A Three-Helix Minibinder Against a Bacteroidales Thioredoxin-like Protein

The target is a thioredoxin-like protein from Bacteroidales, and the chain used here may be only one domain of it. Its sequence is notably rich in lysine.

Target sequence: MMLKNRIGEQATDFSYTLASGKTGTLHQVKSDYSLLLFYNPDCHACEETIAGIKASPILSQLIQSKTLTILSFYPDADIAIWKKHLIDIPKDWINGYDKELAVQNKRLYDLKAIPSLYLLDKNKNVLLKDTELTLIEEYLKTKNK

The binder is a minibinder of 63 residues, built as three helices joined by loops.

Starting design: DRELERKIEYWRNKLGELLKEEGISEGKFENAAGYAEDMDLEEKRDWFREMYEIMLDEKRARQ

The two are predicted to dock like this:
């Protein structure tokens, strides 16, 4: 049914472009965990999810200790709207957009609804696929005490 | 490159003043400025100018 990026598989790599114009890839991210957020800046549910991540004690703790990296990724073409909302995204996150639209055009992820959350381990294996923020929090609380 | 540095400071101040007038927190301004830390001088100037213009357009659209 959902055949891509299943739990236990290594998440498909992709490139992101930062506000500076510099690029990186998902697989280059160095942390024990990665929270991958696919979002649209102009989306109320995305705003709520972003606010929830910012307010989470366990996520804030793990980000500060560099155990967890947040990669927020805008998979669409309206760069102006993405830039307009950058003031609301913590600069400590990796926040990027899809300059080549590769994730969308090559269907690298099953993105039927935005926001979409993945939790990945150090090797980018999928721990939780397309899940709720509260489930990610519970997972990380269990694994990190 | 003192001319670029003066223009960066000019646009940074314009952005900061605009955000303050709009009641947007100092923390959000510092966050926006942080995006430019890795940029070269020309990119920094353009970043602050563009951010100022975007936020100014938002203000005008609300009025």

The starting design is the first baseline, the design against which each change is compared. The model gives it no dependable placement on the target, so no contact can be assigned to any of its residues with confidence. All structures and outcomes described here are computed predictions, not laboratory measurements.

Trial 1 makes one replacement in helix 2 of the binder, N to D at position 31. It is computed to be unfavorable, and the baseline is unchanged. The two side chains are almost the same size, but asparagine is a neutral amide and aspartate carries a negative charge. Neither version has a reliable placement, so no contact accounts for the result. One tentative inference is that the neutral amide matters here, even against a target with many lysines.

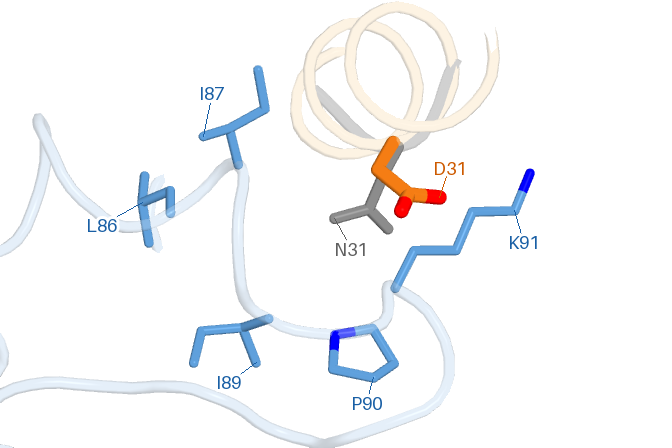
Close-up of N to D at position 31, with the old side chain in gray, the new one in orange and target residues L86, I87, I89, P90 and K91 in blue. These views use one predicted model apiece and draw its polar contacts as dashes; the text goes by what most predictions agree on, which may be fewer bonds.

Trial 2 makes two replacements, E to L at position 30 in helix 2 and E to R at position 50 in helix 3. The pair is expected to be a weaker binder than the baseline, which stays in place. Together the changes remove two negative charges and add a positive one. That shift may suit a lysine-rich target poorly, but the placement is unresolved before and after, and the result cannot be divided between the two positions.

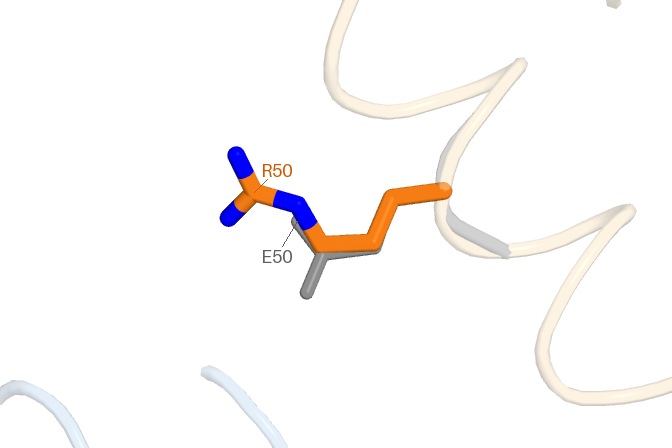
Close-up of E to R at position 50, with the old binder laid onto the new pose and no target residue close enough to be drawn.

Trial 3 returns to position 31 on the same baseline, this time with N to Y. This replacement, too, is computed to be unfavorable, and it is not carried forward. Tyrosine can still form hydrogen bonds, but it is far larger than asparagine and aromatic. Its bulk may be the difficulty, though with no trustworthy pose for either version this remains a guess.

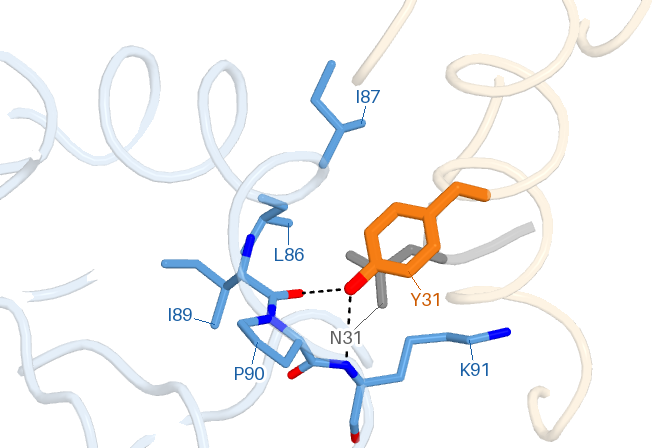
Close-up of N to Y at position 31, with target residues L86, I87, I89, P90 and K91.

Trial 4 moves to the loop after helix 2, with M to I at position 39. The variant is expected to be a weaker binder, so the baseline keeps its methionine. Both side chains are hydrophobic, but methionine is long and flexible while isoleucine is shorter and branched near the backbone. Loss of reach or flexibility could contribute; the contacts are too uncertain to show it.

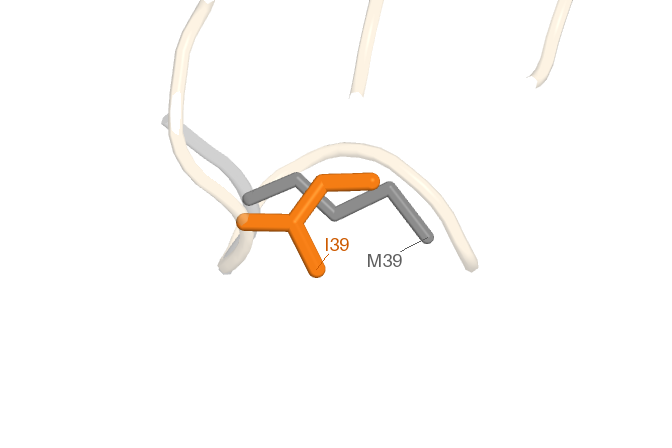
Close-up of M to I at position 39, with the old binder laid onto the new pose and no target residue close enough to be drawn.

Trial 5 combines N to D at position 31 with E to D at position 50. The double replacement is computed to be unfavorable and is set aside. The change at position 50 keeps the negative charge but shortens the side chain. The change at position 31 is already predicted to be harmful by itself, so this result says little about position 50, and no dependable contacts help to separate them.

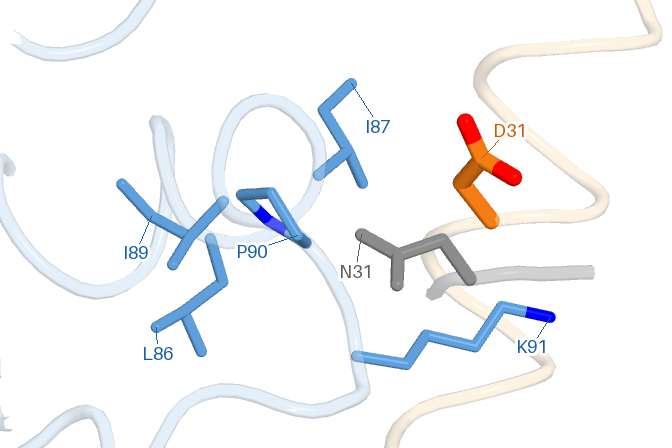
Close-up of N to D at position 31, with target residues L86, I87, I89, P90 and K91.

Trial 6 tests N to H at position 31. It is expected to be a weaker binder, and asparagine remains in the baseline. Histidine is polar, as asparagine is, but bulkier and built around a ring. The result fits the idea that this position needs a small, neutral amide rather than polarity alone, although the model still offers no firm placement from which to check it.

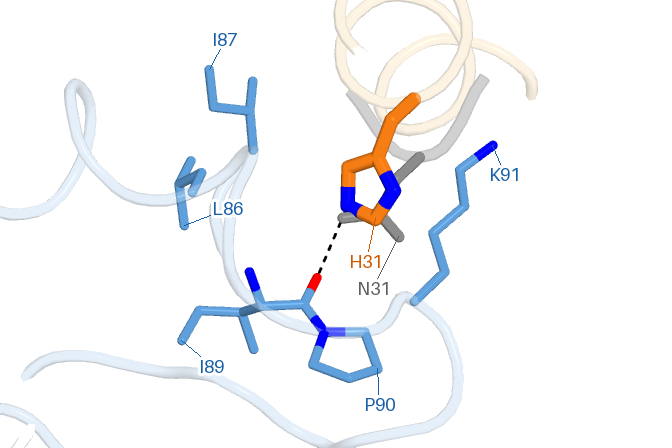
Close-up of N to H at position 31, with target residues L86, I87, I89, P90 and K91.

Trial 7 replaces the smallest residue with one of the largest, G to Y at position 34 in helix 2. The change is computed to be unfavorable, and the baseline does not move. Glycine has no side chain beyond a hydrogen, so tyrosine brings a great deal of new volume. Crowding is a plausible cause, but the uncertain pose cannot confirm it.

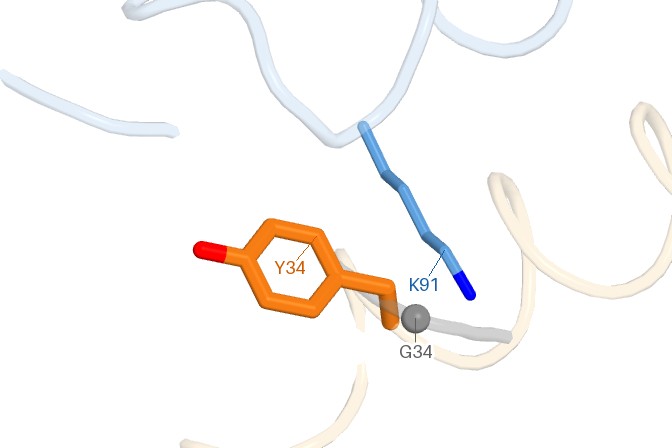
Close-up of G to Y at position 34, with target residue K91.

Trial 8 makes the replacement D to N at position 38, in the loop after helix 2. It is computed to be neutral, about level with the baseline, and is not adopted. The side chain keeps nearly the same size and loses its negative charge. That charge may therefore count for little in this design, though no reliable contact is available before or after.

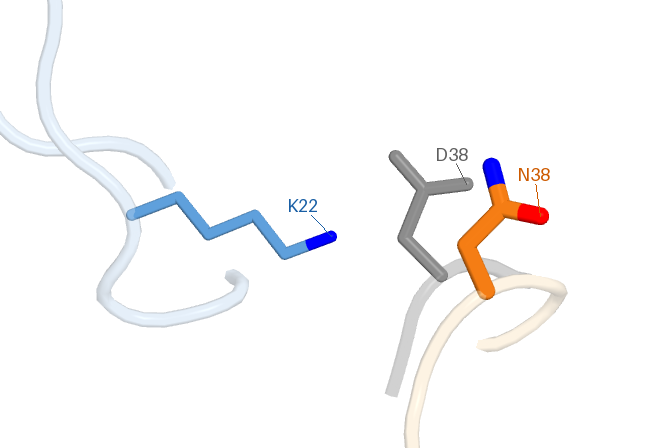
Close-up of D to N at position 38, with target residue K22.

Trial 9 pairs N to E at position 31 with E to Q at position 50. The pair is expected to be a weaker binder, and the baseline stands. One position gains a negative charge while the other loses one, so the binder's total charge is unchanged. The outcome may thus depend on where the charge sits rather than on its sum, but neither replacement can be blamed separately and the pose gives no guidance.

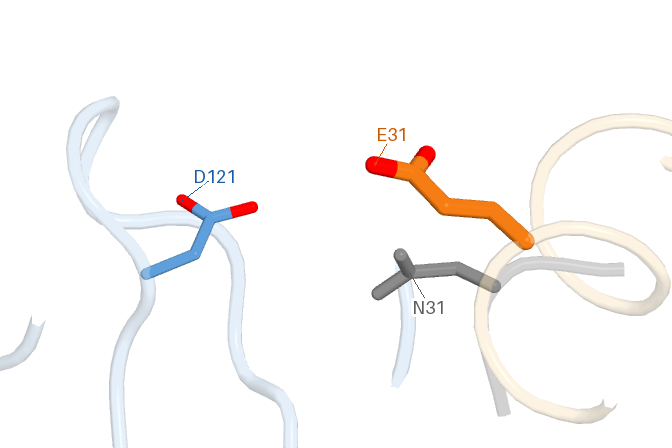
Close-up of N to E at position 31, with the old binder laid onto the new pose and target residue D121.

Trial 10 changes M to Y at position 39. This replacement is computed to be neutral, and methionine stays in the baseline. Tyrosine exchanges a flexible hydrophobic chain for a broad aromatic ring with a polar hydroxyl. Both have enough hydrophobic surface to cover a neighbor, which may be why they come out level; the contacts themselves are unresolved.

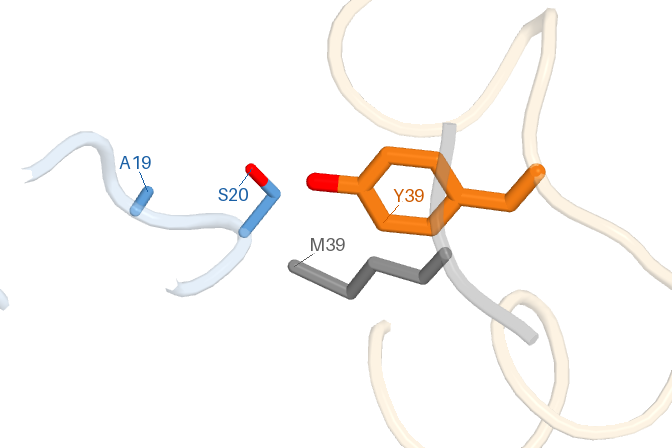
Close-up of M to Y at position 39, with target residues A19 and S20.

Trial 11 makes two replacements, K to L at position 28 in helix 2 and W to M at position 47 in helix 3. Together they are computed to be unfavorable, and neither is kept. The first gives up a positive charge, the second a large aromatic surface. Either loss could matter, and with no dependable pose the trial cannot say which does.

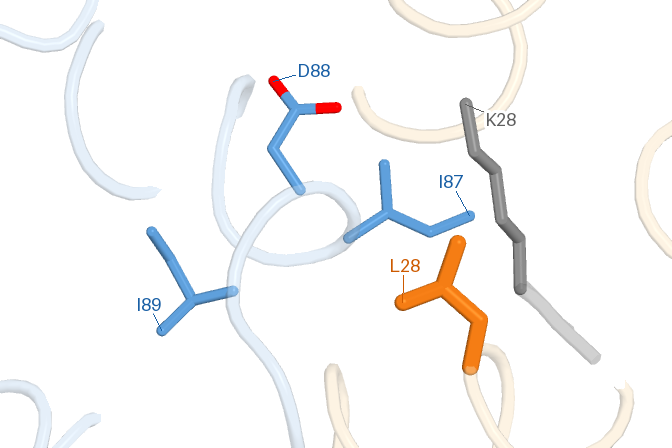
Close-up of K to L at position 28, with target residues I87, D88 and I89.

Trial 12 tests E to R at position 50 alone. It is expected to be a weaker binder, so glutamate is retained. This isolates one half of the pair in trial 2 and shows that charge reversal here is predicted to be harmful without any help from position 30. Repulsion from the target's many lysines is a reasonable inference, although no specific partner can be named from these uncertain placements.

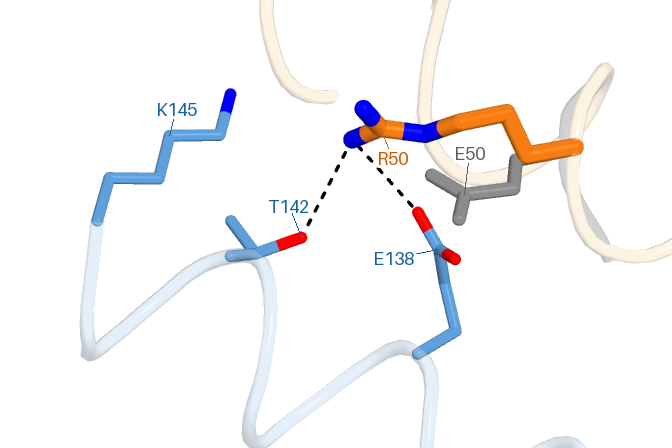
Close-up of E to R at position 50, with the old binder laid onto the new pose and target residues E138, T142 and K145.

Trial 13 makes the replacement A to L at position 32 in helix 2. It is computed to be highly favorable, far ahead of the starting design, and becomes the new baseline. The alanine had no reliable placement, whereas L32 rests against L86 and I87 of the target. Leucine offers much more hydrophobic surface than alanine, and burying it against these two greasy residues probably helps to fix the binder in place.

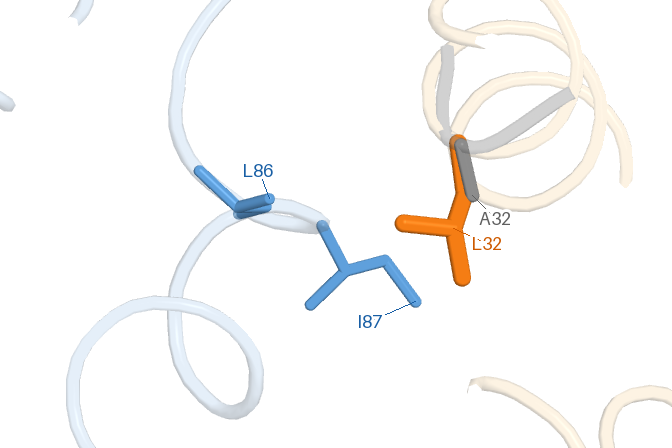
Close-up of A to L at position 32, with target residues L86 and I87.

Trial 14, on the baseline that now carries L32, changes M to N at position 39. It is computed to be strongly unfavorable, and the baseline is kept. M39 had been lying against S20 of the target; with N39 the model no longer finds a trustworthy placement. Asparagine is shorter and much more polar, so it probably cannot replace the methionine's hydrophobic cover.

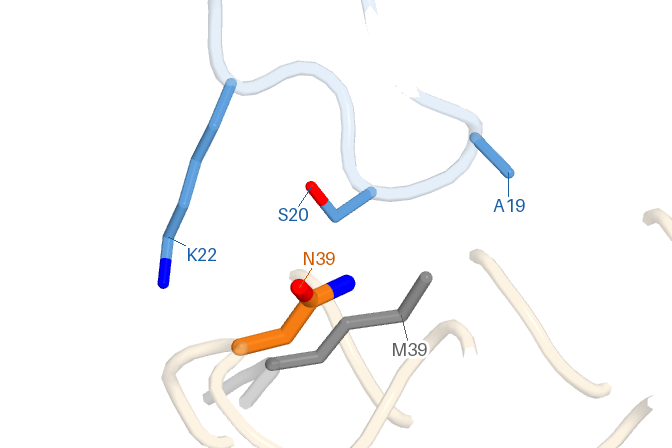
Close-up of M to N at position 39, with target residues A19, S20 and K22.

Trial 15 makes two replacements in helix 2, K to D at position 28 and L to F at position 32. The double variant is expected to be a far weaker binder, and both original residues stay. In the baseline, K28 touches I87 and forms a salt bridge with D88, while L32 covers L86 and I87. None of this survives with any confidence. Placing D28 near D88 would set two negative charges against each other, a likely problem, but the part played by F32 cannot be separated.

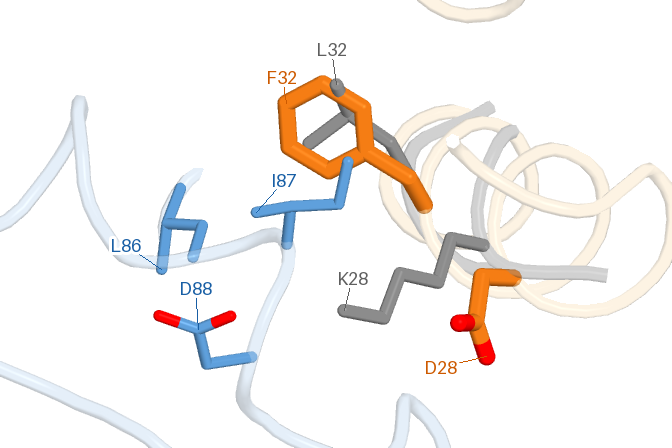
Close-up of L to F at position 32 and K to D at position 28, with target residues L86, I87 and D88.

Trial 16 changes G to Q at position 34. It is computed to be strongly unfavorable, and the baseline retains glycine. G34 has only a marginal contact with K91, so little direct binding is there to lose, yet the dependable pose disappears with Q34. As with tyrosine at this position, the added bulk may not fit where the helix runs close to the target.

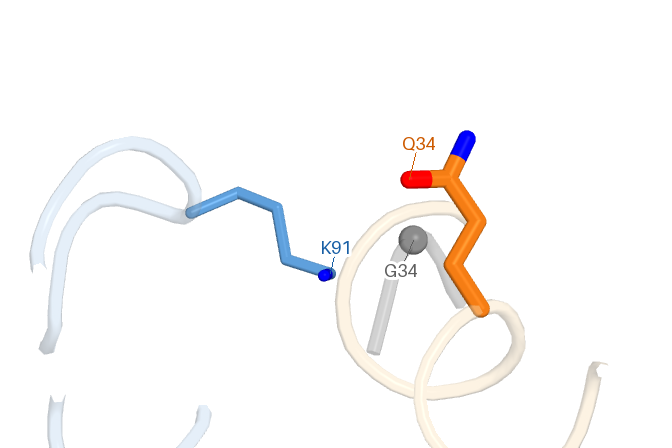
Close-up of G to Q at position 34, with target residue K91.

Trial 17 combines A to V at position 33 in helix 2 with M to Y at position 39. The pair is computed to be favorable and becomes the new baseline. Y39 keeps the contact with S20 and adds a side-chain hydrogen bond to that residue's backbone, while position 33 has no steady target contact before or after. There are losses as well: L32 no longer touches L86, E37 gives up a salt bridge with K91, and the backbone of D38 gives up a hydrogen bond to K22. The new bond at Y39 may help to outweigh them, but the two replacements were not separated on this baseline, so neither earns the credit alone.

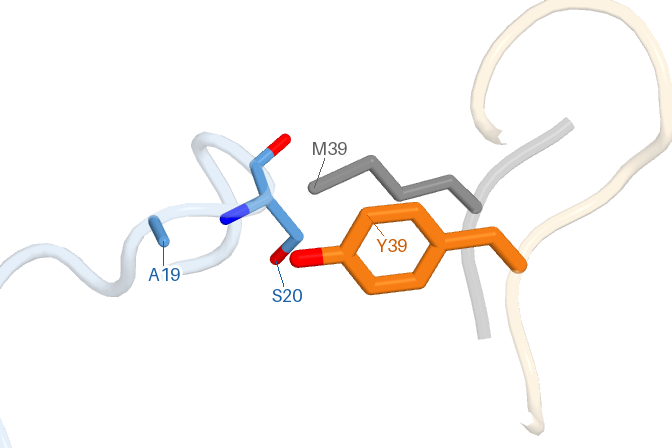
Close-up of M to Y at position 39, with target residues A19 and S20.

Trial 18 makes two replacements in helix 3, E to F at position 58 and A to R at position 61. The variant is expected to be a weaker binder, and the baseline from trial 17 stands. E58 had touched K84 and formed a salt bridge with it. F58 reaches A80, I81 and K84, L32 touches L86, and M55 gains K84, yet the prediction still falls. Loss of the salt bridge is one possible reason, but R61, which has no steady target contact, changed at the same time.

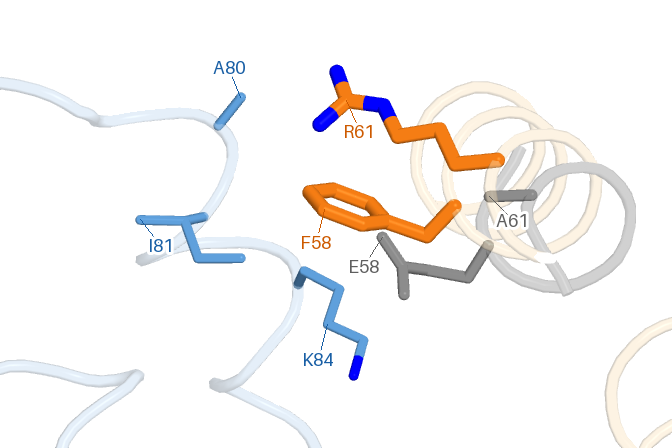
Close-up of E to F at position 58 and A to R at position 61, with target residues A80, I81 and K84.

The best design overall is therefore the one from trial 17, which carries L32, V33 and Y39 and is predicted to be far better than the starting design.

Final design: DRELERKIEYWRNKLGELLKEEGISEGKFENLVGYAEDYDLEEKRDWFREMYEIMLDEKRARQ

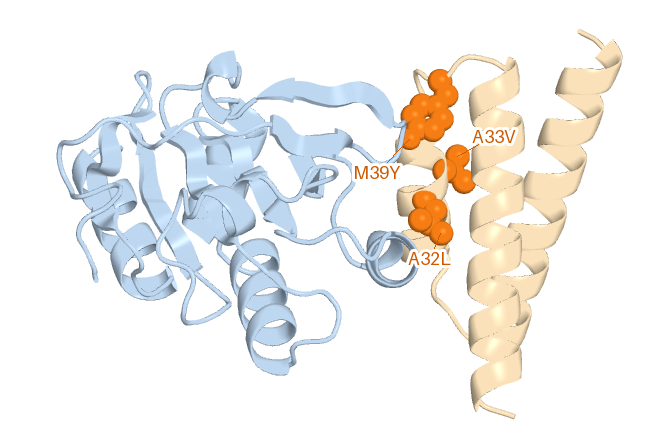
The whole final complex, with the target in pale blue, the binder in pale orange and the side chains that differ from the start as orange spheres.

What this target wants from a binder, as far as the predictions show, is a hydrophobic center with well-placed polar and charged groups around it. The center is I87 of the target, which L19, K28, L32 and M55 of the binder all touch. Position 32 favors leucine: alanine is predicted to be far poorer, and phenylalanine was tried only alongside a harmful-looking change at position 28. W47 adds aromatic cover over A19 and L86.

Around that center, charges should be matched. K28 pairs with D88, E50 with K83 and E58 with K84, while I54 lies against both lysines. The predictions favor keeping a positive side chain at position 28 and negative ones at 50 and 58. The evidence is clearest at position 50, where arginine fails alone; at 28 and 58 every test came with a second change.

The target's backbone from L86 to K91 also needs polar partners. The side chain of N31 forms hydrogen bonds to the backbone of I87, I89 and K91 and touches P90, which may explain why aspartate, tyrosine and histidine each do worse there, as does glutamate in a pair. Y35 bonds to the backbone of L86 and I89 and covers L86 and K91, though it was never varied.

At position 39, beside S20, the predictions favor tyrosine or methionine over isoleucine, and especially over asparagine. Position 34 should stay glycine, since both larger side chains tried there are unfavorable. The broader lesson is to fill the hydrophobic center first, match the charges around it, and avoid bulk where the helix has little room.